The target is a cupin domain-containing protein from Flavobacteriales.

Target sequence: MIRYNQLDSLHDSTKSLSVNVLFEGKEGVTRSLQINKDGILAEHITKTDAILICVTGEVVYEDEKNNLKTLKAGDFYKIEPQVKHWVKGIENSQLLLIK

Starting minibinder sequence: SVLTDKEVSDRIDYIPIAVELMDPDTAEEYSYAIAYARRHFKELLAIASGAQQKVVRRHRDAHLRKLEAEKREAEEAERQ

Every structure and binding outcome here comes from a computer prediction, and none has been measured in the lab.

## Design 1: A27S

Would you expect A27S to loosen this binder's hold on the target? No, the predicted hold is about the same. Position 27, in the binder's second helix, makes no lasting target contact as alanine or serine. The starting design remains the baseline.

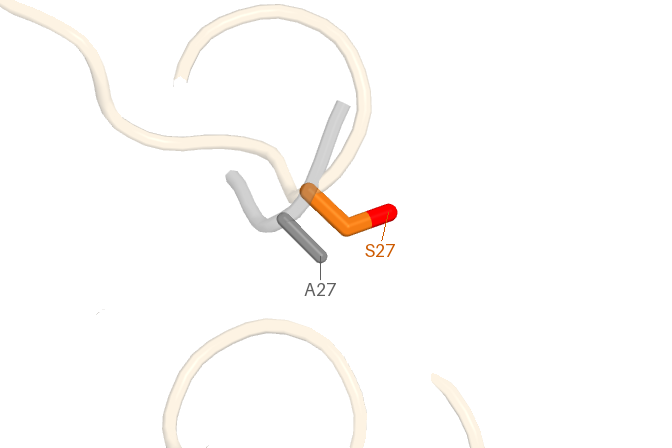
A27S, with no target residue near enough to draw; close-ups show old side chains in gray, new ones in orange and target residues in blue. These views use one predicted model apiece and draw its polar contacts as dashes; the text goes by what most predictions agree on, which may be fewer bonds.

## Design 2: D13N/D25E

Is there any binding benefit from D13N/D25E? None; it is a large predicted liability, and the binder cannot be placed reliably. Asp13, in the first helix, forms a salt bridge with target Lys15 that neutral asparagine cannot, while loop residue Asp25 only grazes target Lys47. The lost charge may matter, but neither substitution is tested alone.

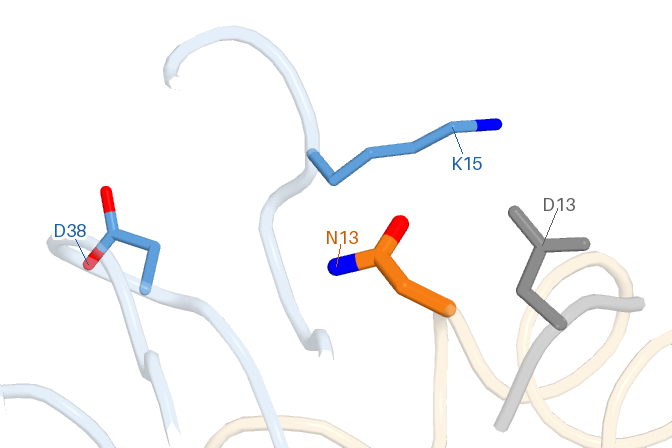
D13N laid onto the baseline pose, near target Lys15 and Asp38.

## Design 3: D13K/I17G

I only have budget for variants that improve binding. Does D13K/I17G qualify? It doesn't; predicted binding falls sharply, with no dependable pose. Lysine would put a positive charge beside target Lys15. Glycine removes the side chain that rests on target Leu17 and Val19, and tends to destabilize helices. Either could be responsible.

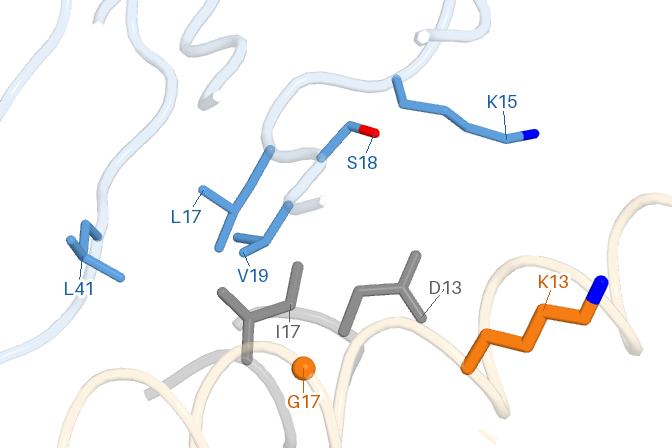
D13K/I17G near target Lys15, Leu17, Ser18, Val19 and Leu41.

## Design 4: I17V/M22I

Should I17V/M22I loosen the binder's hold? Yes, the modelled hold is much looser. Val17 still meets target Leu17 and Val19, and Ile22 still meets target His44, so the contacts at these first-helix positions explain little. Elsewhere the binder gains some packing, but loses the hydrogen bonds from Tyr14 to target Ser16 and from His40 to target Glu43. Even conservative substitutions may disturb how the helix sits.

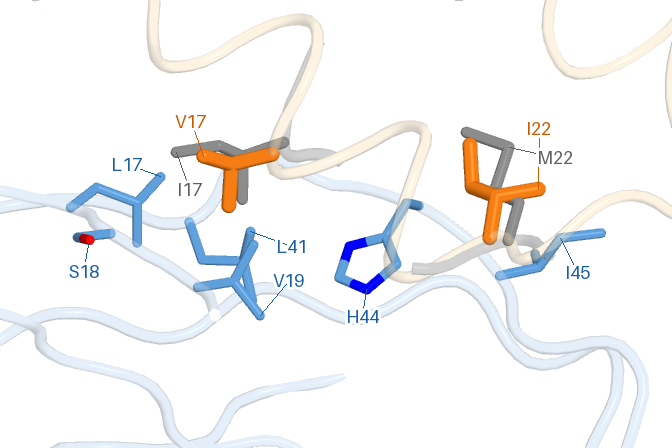
I17V/M22I near target Leu17, Val19, His44 and Ile45.

## Design 5: D10G/E29K

Does D10G/E29K bring any binding benefit? No, it is predicted to do serious harm, and the pose becomes uncertain. Glycine cannot keep Asp10's side-chain hydrogen bond to target Ser16. In the second helix, lysine replaces Glu29's salt bridge to target Lys47 with a like charge. The damage cannot be assigned to just one.

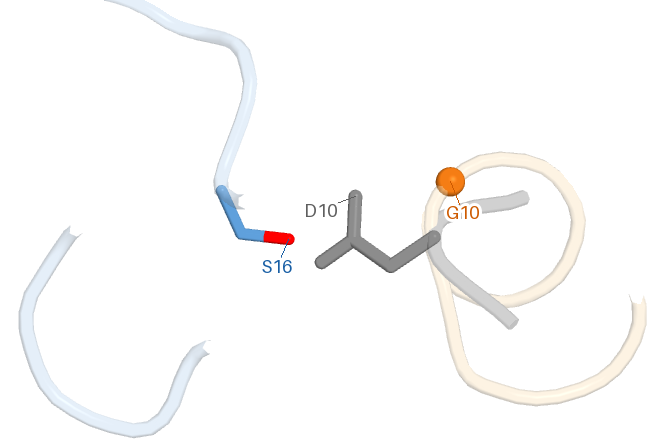
D10G laid onto the baseline pose, beside target Ser16.

## Design 6: D25G/E29D

Does D25G/E29D qualify for a budget reserved for better binders? It doesn't; computed binding is roughly flat. Gly25 brushes target Lys47 as Asp25 does, and Asp29 keeps the salt bridge to that lysine while also lying against it. A shorter acid appears sufficient here. The baseline stays.

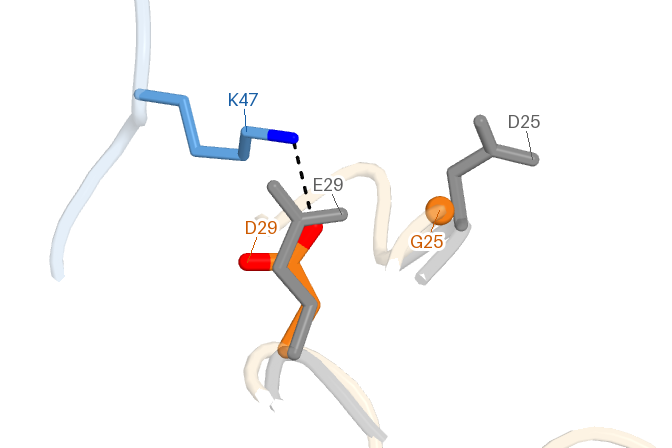
D25G/E29D beside target Lys47.

## Design 7: L21R/M22Q

Would you expect L21R/M22Q to weaken the hold? Yes, greatly, according to the prediction, which finds no reliable placement. Binder Leu21 nestles against target Arg31, Leu41 and Leu97, and Met22 lies on target His44. Making both polar probably spoils this largely hydrophobic packing.

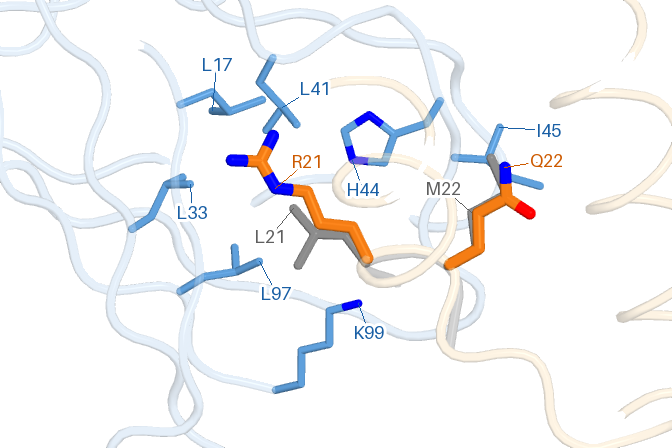
L21R/M22Q laid onto the baseline pose, near target Leu41, His44, Leu97 and Lys99.

## Design 8: D23E/H40Q

Any binding benefit from D23E/H40Q? None; the pair is a predicted liability. In the binder's loop, Glu23 keeps Asp23's salt bridges to target Arg31 and Lys99 and its backbone hydrogen bond to Lys47, and adds packing against Lys99. In the second helix, Gln40 only skims target Glu43, which His40 both leans on and hydrogen-bonds to. That loss looks the likelier cause, though this pair cannot prove it.

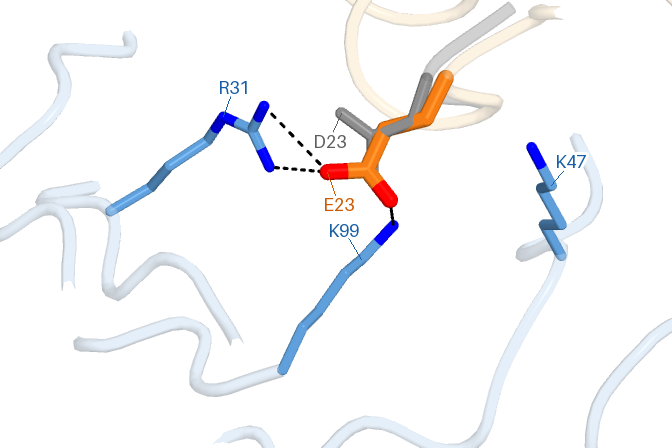
D23E among target Arg31, Lys47 and Lys99.

## Design 9: D25T/Y36K

If I can only pay for improved binding, does D25T/Y36K qualify? It qualifies; predicted binding goes up. Thr25 turns a glancing contact with target Lys47 into a hydrogen bond. In the second helix, Lys36 trades tyrosine's packing on target Glu43 and His44, and its hydrogen bond to the Glu43 backbone, for a salt bridge with Glu43, despite the like charge of target Lys84 nearby.

Binder Tyr14, Met22 and His40 gain packing on target Ser16, Ile45 and Ala42 respectively, while Tyr14 and His40 lose their earlier hydrogen bonds. The two substitutions share the credit, and both enter the new baseline.

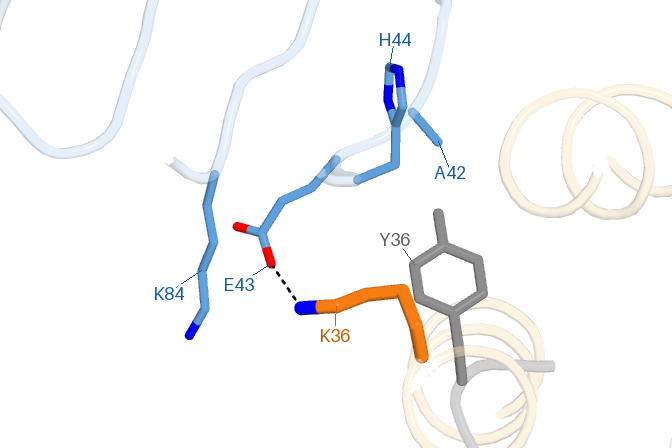
Y36K near target Ala42, Glu43, His44 and Lys84.

## Design 10: A51S

Is A51S likely to loosen the hold? No, the modelled hold is essentially unchanged. Position 51 lies in the binder's third helix, and neither side chain steadily touches the target. The substitution is not kept.

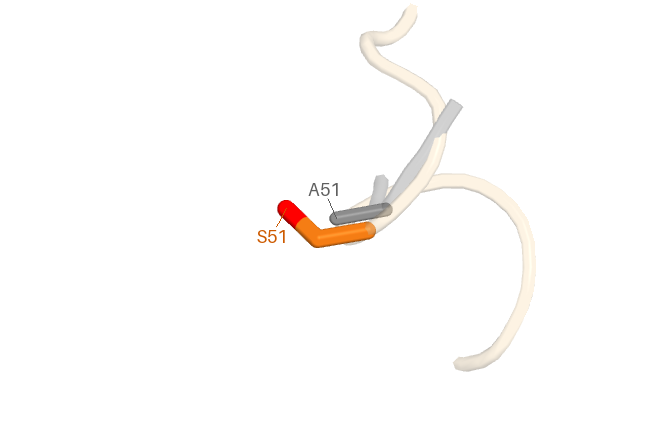
A51S, with no target residue within drawing range.

## Design 11: D23E

Is there a binding benefit from D23E alone? Yes, a predicted benefit. The longer acid preserves the salt bridges to target Arg31 and Lys99 and the backbone hydrogen bond to Lys47, and its extra methylene probably supplies the new packing against Lys99. Binder Tyr14 also regains its hydrogen bond to target Ser16. This points to H40Q as the trouble in design 8, although the background differs. The baseline is now D23E/D25T/Y36K.

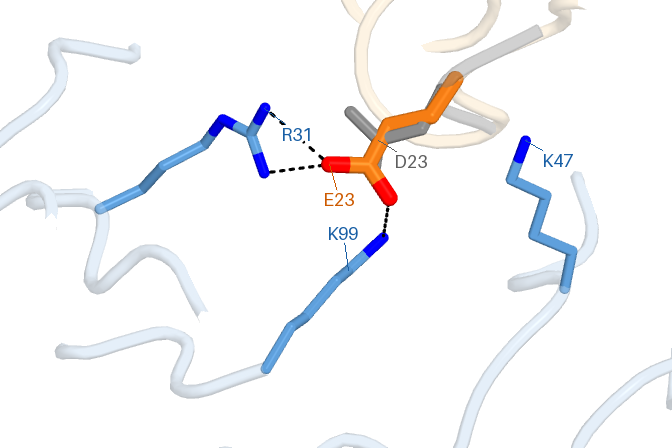
D23E with target Arg31, Lys47 and Lys99.

## Design 12: Y14V

My budget covers only gains in binding. Does Y14V qualify? It doesn't; predicted binding goes down. Tyr14, in the first helix, hydrogen-bonds to target Ser16 and spreads across Ser16, Leu17 and Ile40. Valine reaches only Leu17, presumably because it lacks both the ring and the hydroxyl. Binder Arg39 also ends up near the like charge of target Lys84.

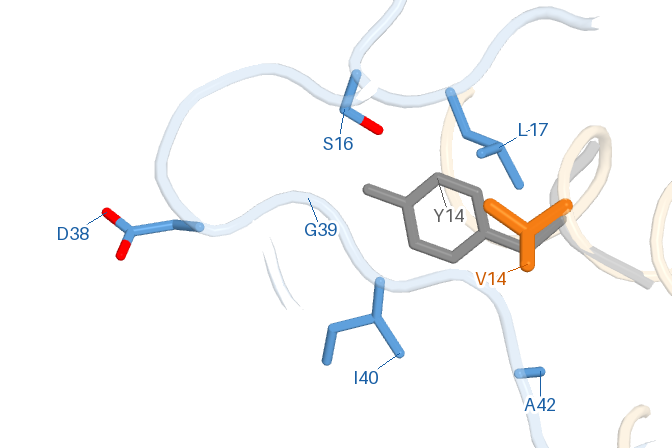
Y14V near target Ser16, Leu17 and Ile40.

## Design 13: M22R

Would you expect M22R to loosen the binder's grip? Yes, the computed grip is far weaker, and no trustworthy pose emerges. Met22 lies against target His44 and Ile45. Arginine is also long and flexible, but its charged tip probably suits that surface poorly, especially with target Lys47 and Lys99 nearby.

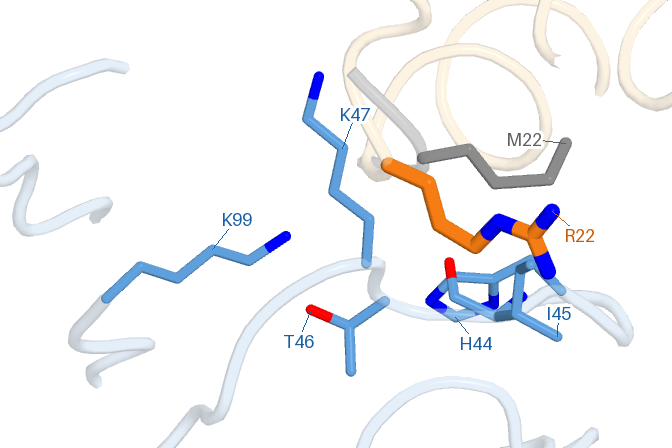
M22R laid onto the baseline pose, near target His44, Ile45, Lys47 and Lys99.

## Design 14: H40S

Does binding benefit from H40S? No, it is a major predicted liability. Binder His40 rests on target Ala42 and Glu43 and hydrogen-bonds to the Glu43 backbone, whereas serine makes no lasting contact. Added packing by binder Leu21 and Lys36 does not compensate. Since glutamine also engages poorly here, the ring's shape seems to matter beyond polarity alone.

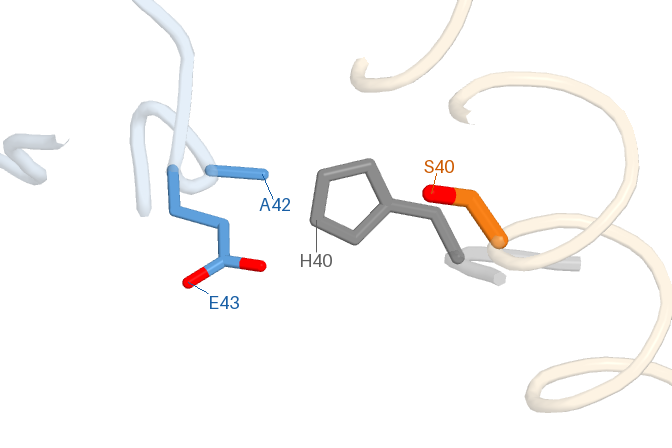
H40S beside target Ala42 and Glu43.

## Design 15: Y14F/M22R

Does Y14F/M22R make the cut if I fund only stronger binders? It doesn't; predicted binding drops steeply, leaving the pose in doubt. Phenylalanine keeps the ring but lacks the hydroxyl that bonds to target Ser16. Because M22R alone is similarly damaging, this design says little about the value of that hydroxyl.

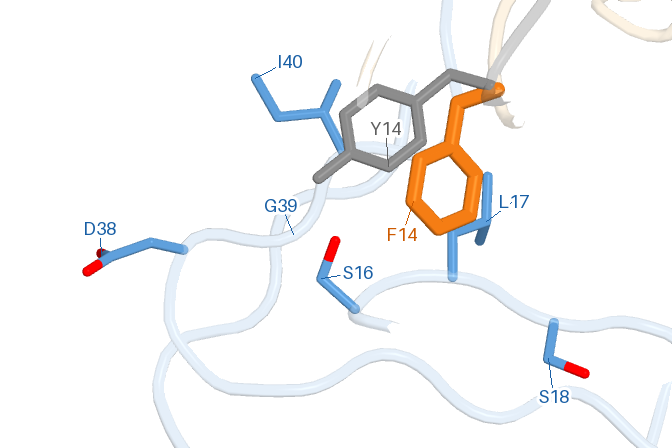
Y14F laid onto the baseline pose, near target Ser16, Leu17 and Ile40.

## Design 16: M22N/E29L

Would M22N/E29L loosen the hold? Yes, the predicted hold is much looser, with no settled placement. Short, polar asparagine is unlikely to cover target His44 and Ile45 as methionine does, and leucine cannot form Glu29's salt bridge with target Lys47. Either or both may be to blame.

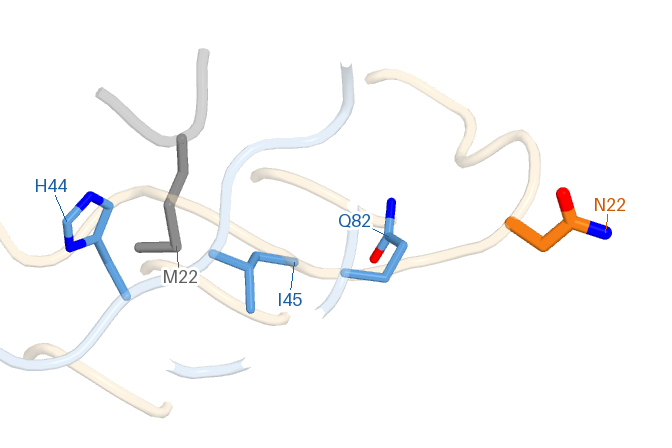
M22N laid onto the baseline pose, near target His44, Ile45 and Gln82.

## Design 17: L21R

Any binding benefit from L21R by itself? None; it is a severe predicted liability, and the binder's position cannot be pinned down. Leu21 fits against target Leu41, Leu97 and Arg31 while its backbone hydrogen-bonds to Lys99. Arginine would push a positive charge into a hydrophobic site bordered by positive residues, a likely reason it fares poorly both here and in design 7.

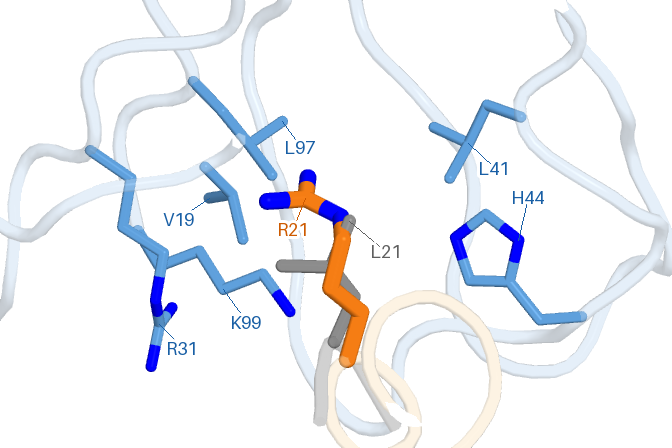
L21R laid onto the baseline pose, near target Arg31, Leu41, Leu97 and Lys99.

## Design 18: Y32H

With money only for improved binding, does Y32H qualify? It doesn't; modelled binding declines. Tyr32, in the second helix, leans on target Ile45, but the smaller, more polar histidine keeps no steady contact. The hydrogen bonds from binder Lys6 to the target Thr14 backbone and from Tyr14 to target Ser16 also disappear.

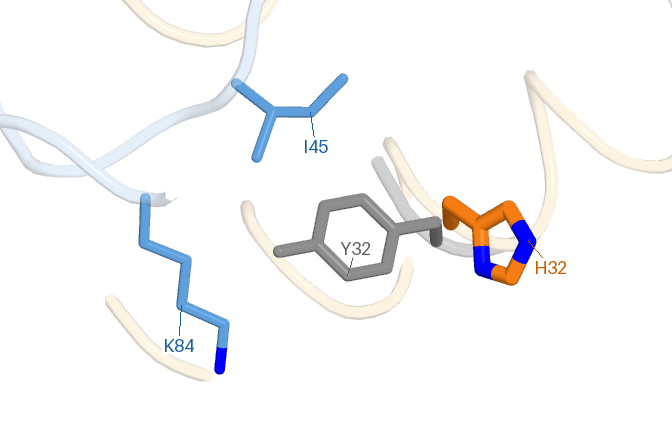
Y32H near target Ile45 and Lys84.

## Design 19: Y32K

Would you expect Y32K to loosen the hold? Yes, it loosens in the prediction. Lysine leaves target Ile45 and merely brushes Gln82, and binder Lys6 again loses its bond to target Thr14. Together with the histidine result, this suggests that Ile45 prefers a broad, largely nonpolar partner.

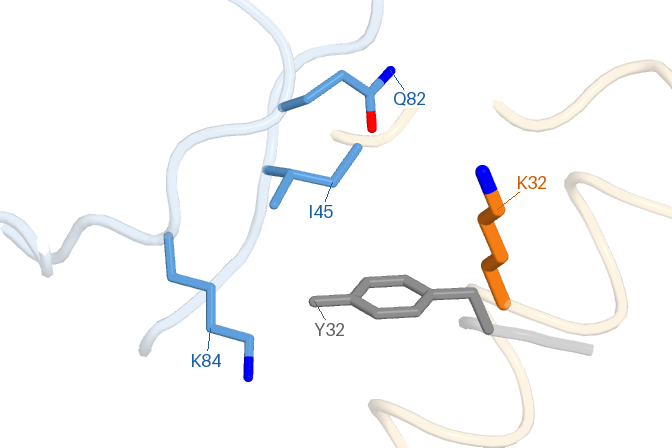
Y32K near target Ile45, Gln82 and Lys84.

## What does this target want from a binder?

The best design overall is design 11, carrying D23E/D25T/Y36K. It has a confidently modelled interface and is predicted to bind far better than the start.

Final sequence: SVLTDKEVSDRIDYIPIAVELMEPTTAEEYSYAIAKARRHFKELLAIASGAQQKVVRRHRDAHLRKLEAEKREAEEAERQ

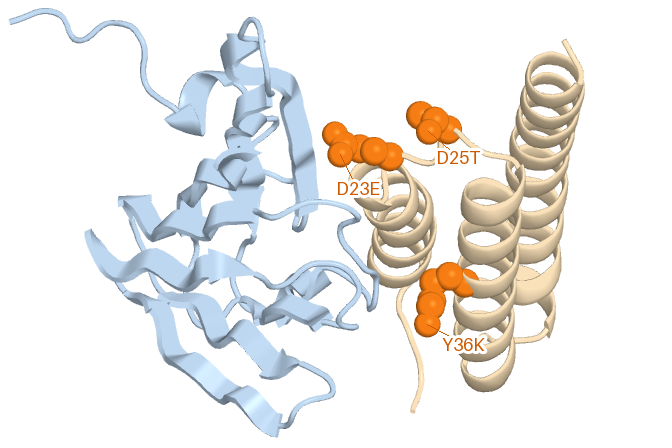
The whole final complex, with the target pale blue, the binder pale orange and side chains changed from the start as orange spheres.

The predictions favor hydrophobic side chains along the first helix: binder Leu21 against target Leu41 and Leu97, Met22 against His44 and Ile45, and probably Ile17 against Leu17 and Val19. They also favor rings, with binder Tyr14 over target Ser16, Leu17 and Ile40, Tyr32 on Ile45, and His40 on Ala42 and Glu43.

Around this packing, they favor complementary charges. Glutamate does better than aspartate at binder position 23, between target Arg31 and Lys99. Either acid seems to serve at 29, facing target Lys47, and the best design keeps Asp13 and Glu20 paired with target Lys15 and Arg31. Binder Thr25 and Lys36, which meet target Lys47 and Glu43, are supported as a pair.

The predictions weigh against arginine at binder positions 21 and 22, small side chains at 14 and 40, and histidine or lysine at 32. Removing the acids at 10, 13 or 29 looks risky, though that evidence comes only from paired substitutions. Serine at 27 or 51, away from the target, makes little predicted difference.